Editing a minibinder against Cas2

The target was the CRISPR-associated endoribonuclease Cas2: MYIILVYDIQVERVAKVCKYLRQHLNWIQNSVFEGQLTKAQFARVKSGLAALTDPEKDSIIIYQLRDARWMNKEVMGVDKNPATNLL

The starting design was a minibinder of 91 residues: MPRLSKRILIGLMKLALRYLRAASSPESARAARALGEAIRIVQAGERPSPEEVERLFEAIFSNPVFRRFVEEFRELREELERILRELAARR

Predicted complex (target, then binder):
Amino acid sequence: MYIILVYDIQVERVAKVCKYLRQHLNWIQNSVFEGQLTKAQFARVKSGLAALTDPEKDSIIIYQLRDARWMNKEVMGVDKNPATNLL
Amino acid sequence: MPRLSKRILIGLMKLALRYLRAASSPESARAARALGEAIRIVQAGERPSPEEVERLFEAIFSNPVFRRFVEEFRELREELERILRELAARR
Repeated sequence: MYIILVYDIQVERVAKVCKYLRQHLNWIQNSVFEGQLTKAQFARVKSGLAALTDPEKDSIIIYQLRDARWMNKEVMGVDKNPATNLL
Repeated sequence: MPRLSKRILIGLMKLALRYLRAASSPESARAARALGEAIRIVQAGERPSPEEVERLFEAIFSNPVFRRFVEEFRELREELERILRELAARR
């Protein structure tokens, strides 16, 4: 499954959370990670995040996308449609 | 539905900006500029005029790349509308 993870984590925890996420996902930009994970890997990532975060003060939103290649191809469009070099 | 925090909202807007810039069309470039302005307004907590808010909404929300983006990230449009209107109302 392909995921996008976006977060708002308090400063005292954010360094540890980022270090953990870099072990499992790819950093895109501040507060945003992405990656292709198996169901087992995703369950481990969620469990690790729960151990590192405070549900009363931290926020994490995880978007499960159908296919990273589908999303990336859709936005860029170039390989499927030769006229899309203008997109 | 719970409100997105300011940091999460900005993260989603910046992600949408990457998609708009990758589209490389004049229409998406206009939307990207408008979204960049919206990001700055939200980050700084500025007070935009109602006219500026409506101009930003038109440029951003009419764009087909942005419309496709919010099909997957459904909270973004509603939260962006809410925060820009709230900031404008503080005048």

The site lay largely across the target's strands. Binder residues S5 and R7 met the target's acidic D8, while I8, L12 and L15, along the binder's first helix, covered a mostly hydrophobic surface that included target V6, I61, Y63 and I28. A later stretch of the binder, from R68 to E75, reached target I4, Y63, L65, R66 and E74. All structures and effects on binding were computed rather than measured.

Each trial edited the running best, which at first was the starting design. Edits always refer to binder residues.

Trial 1. Think of R68F as a large downgrade to predicted binding. R68, in the binder's fourth helix, had formed a salt bridge with target E74. Phenylalanine has no charge with which to hold a carboxylate, which may have contributed, but the variant could not be placed reliably on the target, so its new contacts were unknown.

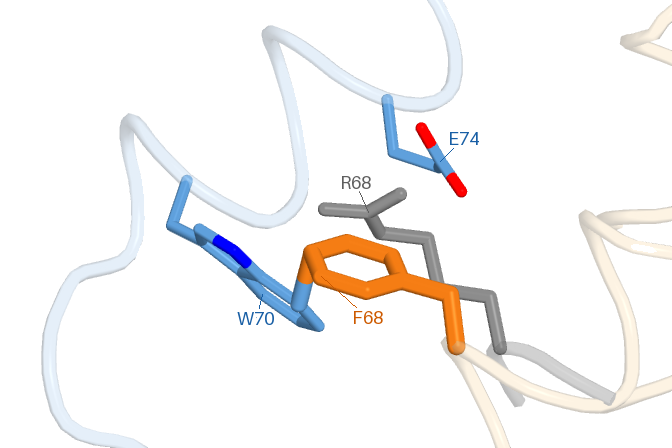
R68F is shown near target W70 and E74, with the old side chain in gray, the new one in orange and target residues in blue. In every panel, a dashed line is a polar contact in that particular model; the text goes by what most predictions agree on, which may be fewer bonds.

Trial 2. In the variant with L12P and A23F, the modelled bond with the target was far weaker than in the running best. Both edits fell in the first helix, where L12 had rested against target Y63 and A23 had no lasting partner. No dependable complex emerged. Proline lacks the backbone hydrogen that a helix needs, making it the natural suspect, although the edits were not separated.

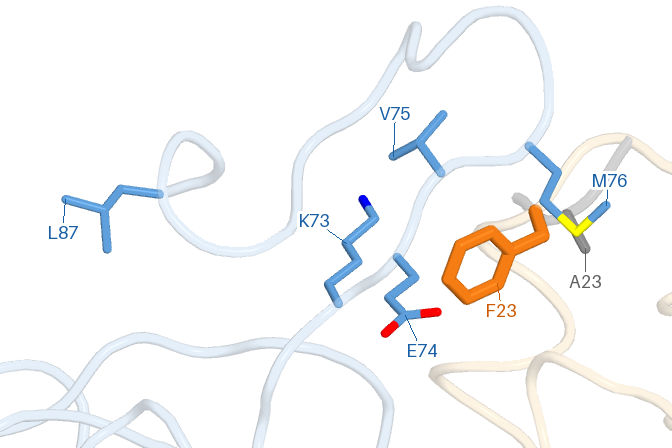
A23F is shown with target K73, E74, V75, M76 and L87.

Trial 3. Binding was examined for R68Y, and the predicted result was a loss relative to the running best. The salt bridge to target E74 disappeared, and tyrosine found no consistent partner in exchange. The binder also shifted, and its Y19 lost contact with target M71, so an edit in one helix was felt in another.

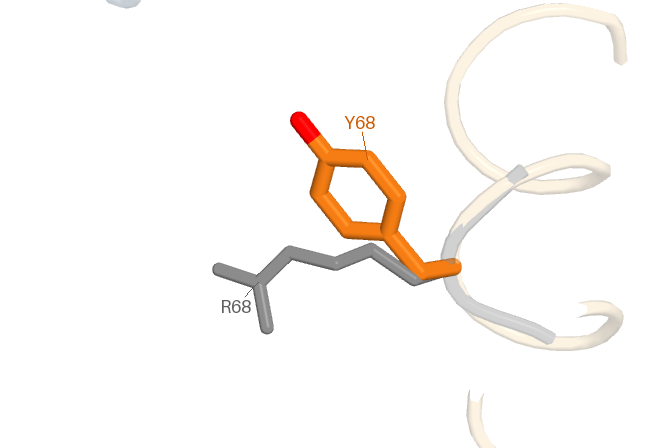
R68Y is shown with the old binder laid onto the new pose and no target residue close enough to draw.

Trial 4. For predicted binding to the target, S5T was beneficial. In the loop before the first helix, threonine kept serine's hydrogen bond and packing with target D8, while binder F73 gained a contact with target M71. Threonine retains the hydroxyl and adds a methyl branch, which may have steadied the loop. S5T was carried forward.

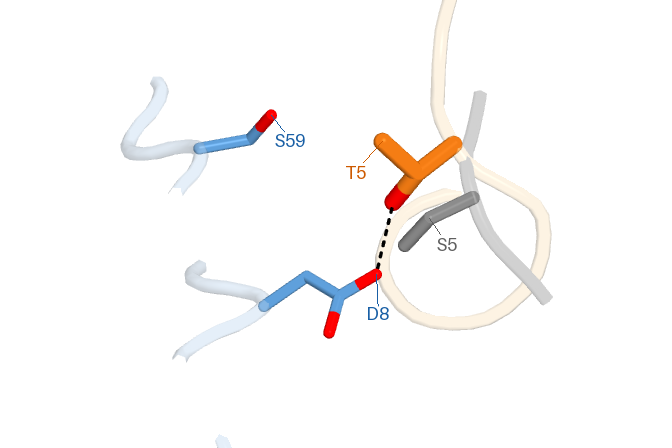
S5T is shown beside target D8 and S59.

Trial 5. With G11A, the binder was predicted to hold the target more tightly. This position hydrogen-bonded to target Q29 through the backbone both before and after, so no new contact explained the gain. Alanine favors a helix more than flexible glycine does, and it plausibly firmed up the first helix while adding little bulk. The running best now carried S5T and G11A.

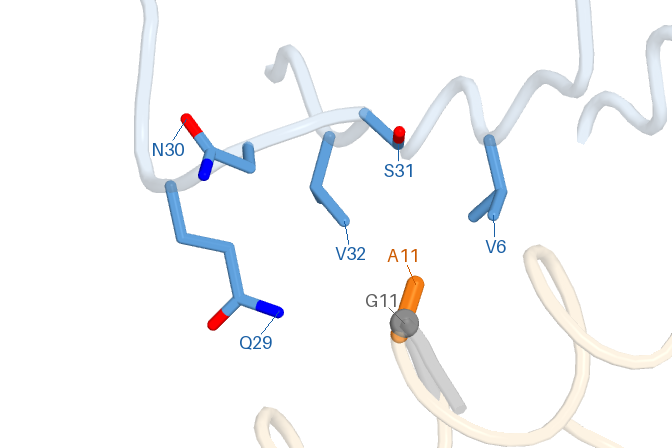
G11A is shown among target V6, Q29, N30, S31 and V32.

Trial 6. Think of R18K with F73Y as a steep downgrade to expected binding. R18, in the first helix, had only brushed target I28 and Q29, whereas the loop residue F73 had nestled against target I4, Y63 and L65. The variant's placement was uncertain. An added hydroxyl may have suited that greasy patch poorly, but the lysine could have shared the blame.

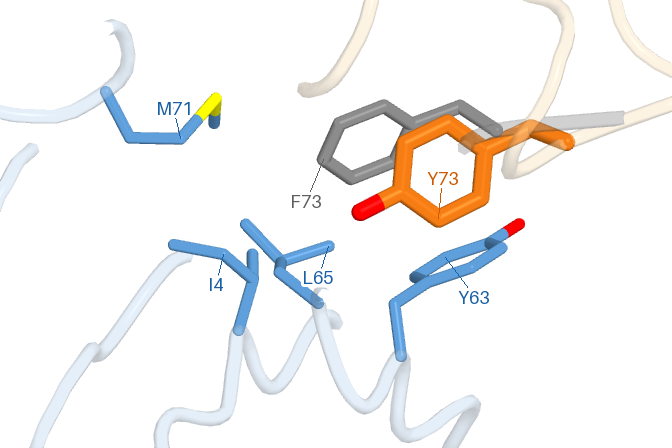
F73Y is laid onto the earlier design's pose, with target I4, Y63, L65 and M71.

Trial 7. In the R7W variant, computed binding was much weaker than in the running best. R7, early in the first helix, had lain against target D8 and formed a salt bridge with it, while tryptophan held no stable contact. The binder moved, its T5 lost packing with target D8, and its R68 and F69 came away from target W70. The charge pair seemed to help position the whole binder.

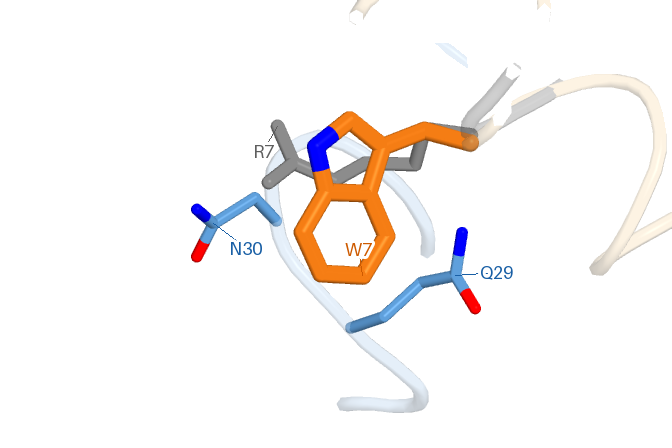
R7W is shown near target Q29 and N30, with the old binder laid onto the new pose.

Trial 8. When binding was computed for R18Y, the result was a loss against the running best. Arginine had grazed target I28 and Q29, and tyrosine grazed target M76 instead. Such faint contacts did not explain the loss, though a rigid ring may have fitted this spot less easily than a long, flexible side chain.

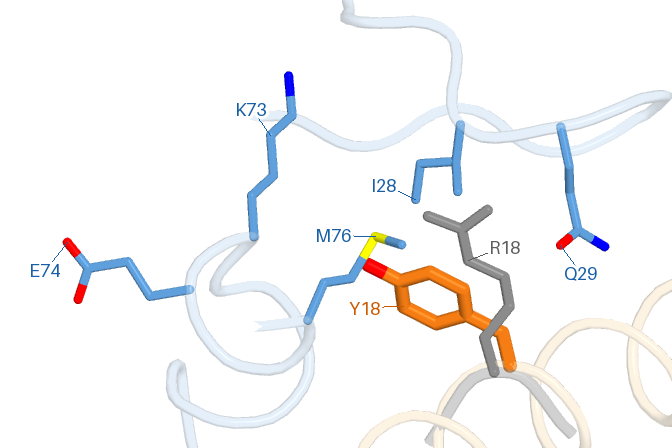
R18Y is shown with target I28, Q29, K73, E74 and M76.

Trial 9. For modelled binding, R18H was detrimental. Histidine gave up even the light contact with target I28 and Q29, and binder T5 lost its packing against target D8. Together with the tyrosine result, this suggested that arginine's reach or charged tip was useful here.

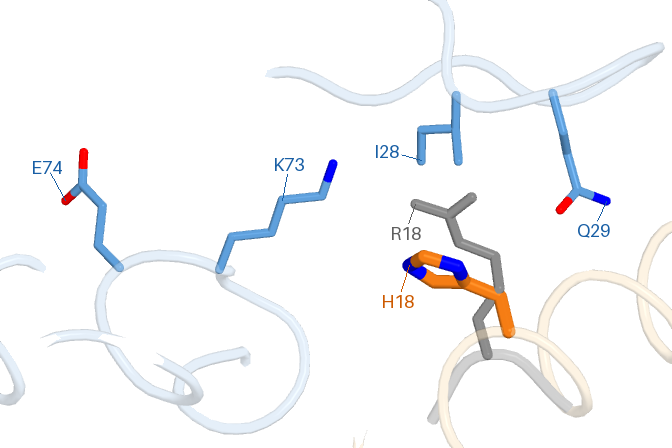
R18H is shown with target I28, Q29, K73 and E74.

Trial 10. With R68M and F69S, the binder was predicted to bind far less tightly. In the running best, R68 now formed a salt bridge with target D67, and both of these fourth-helix residues leaned on target W70. The variant had no trustworthy bound structure. A charge and an aromatic ring had been removed at once, and either loss could have mattered.

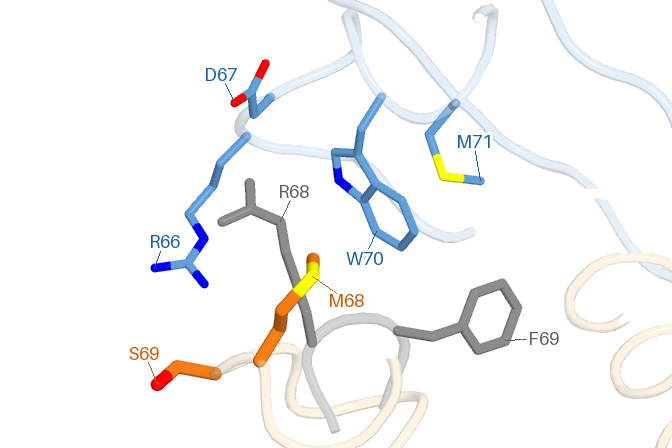
R68M and F69S are laid onto the earlier design's pose, near target R66, D67, W70 and M71.

Trial 11. Think of R7A as a major downgrade to computed binding. Alanine could not reproduce arginine's salt bridge with target D8, and the binder's position became unclear. Since a small side chain fared badly here, as bulky tryptophan had, the missing arginine was a likelier cause than crowding.

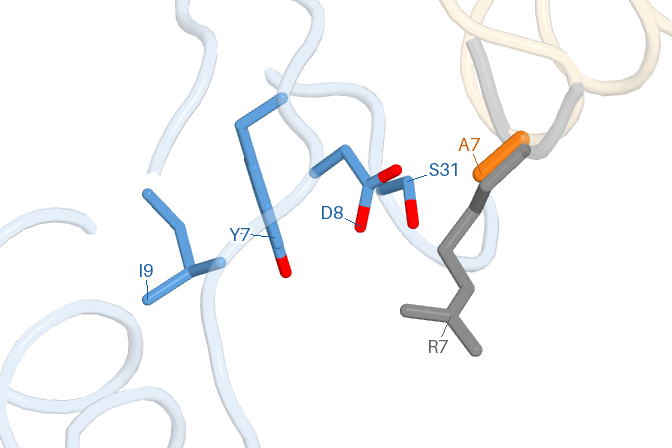
R7A is laid onto the earlier design's pose, beside target Y7, D8, I9 and S31.

Trial 12. In the variant with I8P and K14H, the predicted bond was far weaker than in the running best. I8 had spanned target V6, Y7, D8, S59 and I61, of which proline kept only D8, and binder T5 lost its packing there. Further along the first helix, position 14 skimmed target Q29 both before and after. The contacts pointed to proline, which could also have distorted the helix, but neither edit was tested alone.

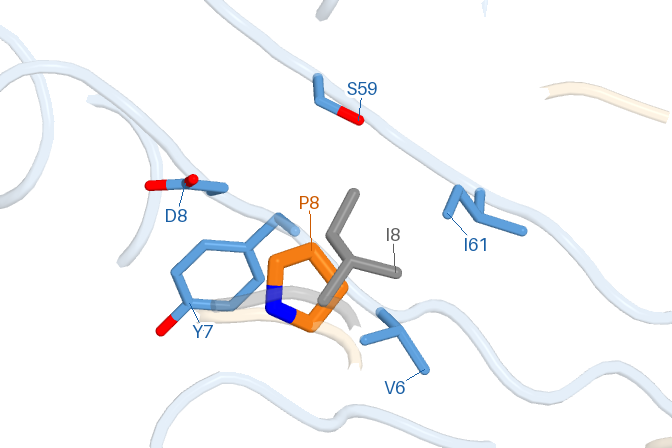
I8P is shown among target V6, Y7, D8, S59 and I61.

Trial 13. Binding was examined for Y19W, and the prediction was rough parity with the running best. At this first-helix position, tryptophan kept tyrosine's contacts with target W70 and M71 and also reached V75. However, binder F69 lost its contact with target W70, so gain and loss may have cancelled. The edit was not kept.

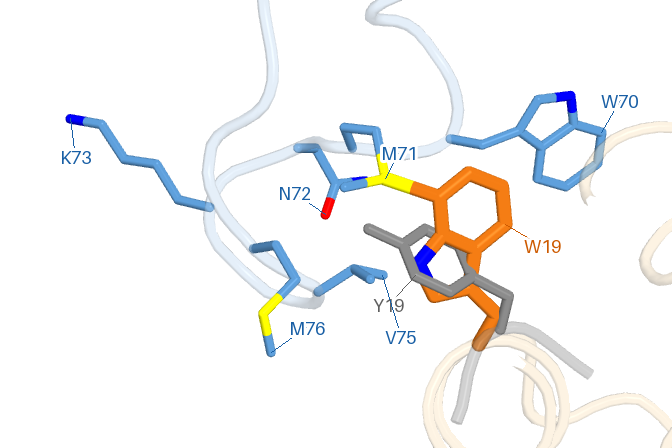
Y19W is shown with target W70, M71, V75 and their neighbors.

Trial 14. For expected binding, E75P with I83K was beneficial. The loop residue E75 had hydrogen-bonded to target Y63 and pressed against it, whereas proline scarcely met it. Position 83, in the fifth helix, had no regular partner either way. Elsewhere, binder L15 gained target I4, binder R18 settled against target V75 and hydrogen-bonded to its backbone, and binder R68 left target W70. A stiffer loop or the more positive overall charge might have improved the fit, but neither edit could be credited alone. Both were carried forward.

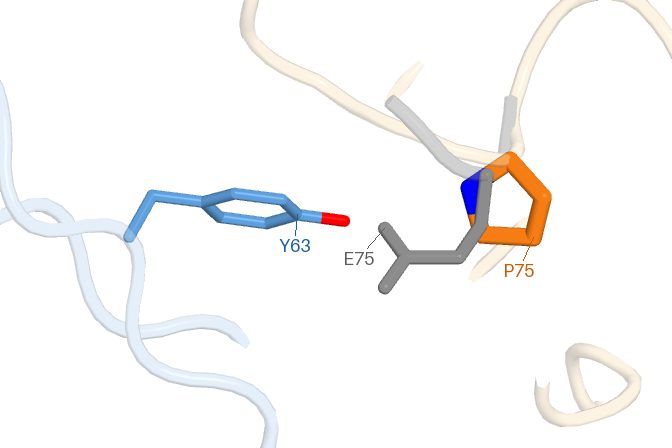
E75P is shown beside target Y63.

Trial 15. With R68D, the modelled binder appeared to bind much less tightly. R68 now sat close to target R69, a like charge, so an acid might have seemed attractive, yet no convincing complex resulted. That contact did not explain the outcome. Aspartate is short and a poor helix former, and like every other replacement tried here, it lacked arginine's positive charge.

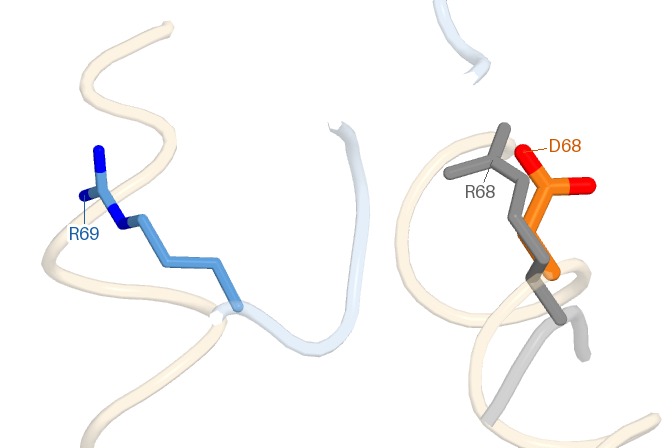
R68D is shown near target R69.

Trial 16. Think of R7Y with P75W as a severe downgrade to predicted binding. Tyrosine removed the charge that had paired with target D8, and tryptophan put a large ring where proline had only lightly met target Y63. The bound arrangement was unresolved. The earlier losses at position 7 suggested that R7Y could have sufficed, leaving the effect of P75W unknown.

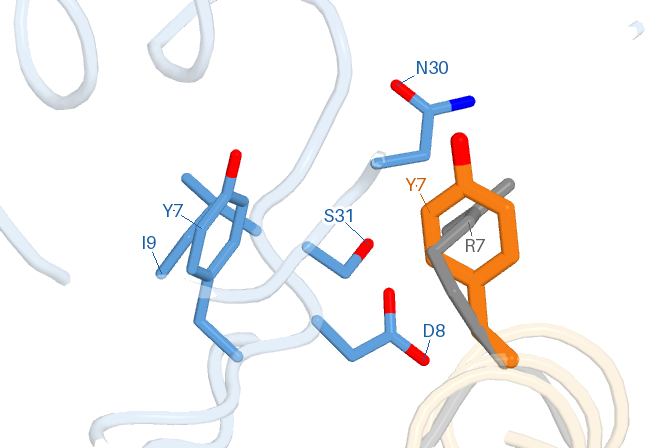
R7Y is laid onto the earlier design's pose, with target Y7, D8, I9, N30 and S31.

Trial 17. In the variant with A11L and L12R, the computed bond was far weaker than in the running best. A11 had made the backbone hydrogen bond to target Q29, and L12 had lain on target Y63. The variant could not be positioned with confidence. Leucine may have crowded a spot that suited small residues, or arginine may have brought charge onto a hydrophobic surface.

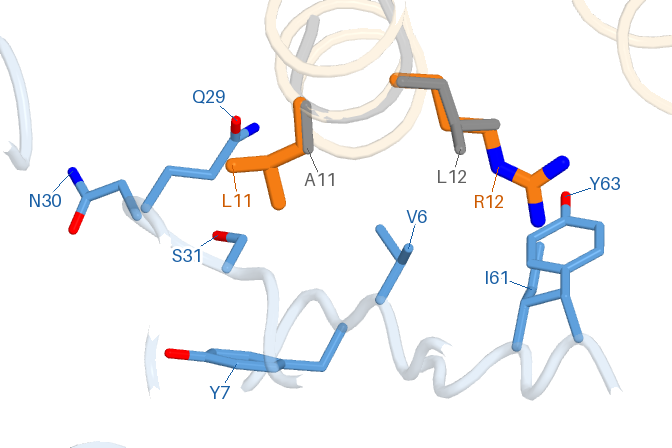
A11L and L12R are laid onto the earlier design's pose, among target residues including V6, Q29, I61 and Y63.

Trial 18. When binding was modelled for L15S, the result was a heavy loss relative to the running best. L15, in the first helix, had made a hydrophobic contact with target I4, and the serine variant gave no reliable complex. A small polar side chain probably left that nonpolar surface poorly covered.

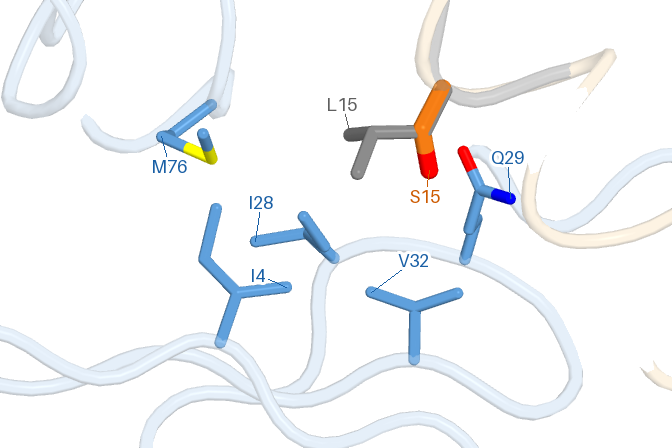
L15S is laid onto the earlier design's pose, with target I4, I28, Q29, V32 and M76.

The overall best design came from trial 14 and carried S5T, G11A, E75P and I83K: MPRLTKRILIALMKLALRYLRAASSPESARAARALGEAIRIVQAGERPSPEEVERLFEAIFSNPVFRRFVEEFRPLREELERKLRELAARR

It was predicted to bind far better than the starting design, and its interface was modelled with confidence.

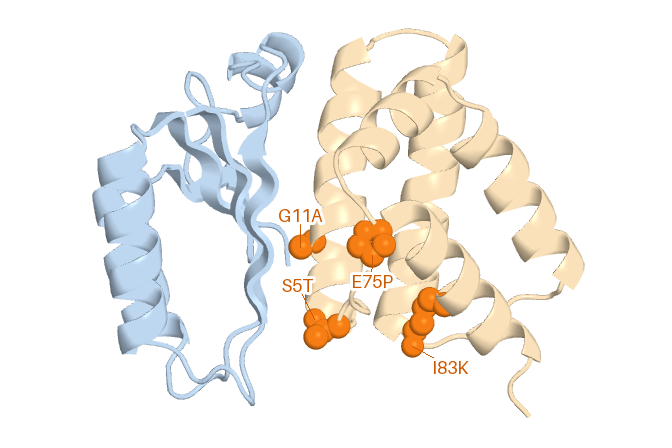
The whole final complex is shown with the target in pale blue, the binder in pale orange and the side chains that differ from the start as orange spheres.

What did this target want from a binder? At target D8, the predictions favored a salt bridge from binder R7 and a hydrogen bond from position 5, where threonine outdid serine. Across the strands, they favored hydrophobic side chains, with binder I8 on target V6 and I61, L12 on target Y63, L15 on target I4, and F73 on target I4, Y63, L65 and W70. Of these, only L15 was tested alone. Alanine was preferred to glycine at binder position 11, beside target Q29.

Around target W70, the best design placed the binder's aromatic Y19 and F69, along with E72, and tryptophan had done about as well as tyrosine at position 19. The predictions favored arginine at binder position 18, where it finally hydrogen-bonded to target Q29 and the backbones of I28 and V75, and at position 68, although its partners changed. They favored binder P75 and K83 as a pair.

The predictions argued against replacing any of those three arginines or making position 15 small and polar. On the less certain evidence of paired edits, they also argued against proline in the first helix, bulk at position 11, charge at position 12 and added polarity at positions 69 and 73.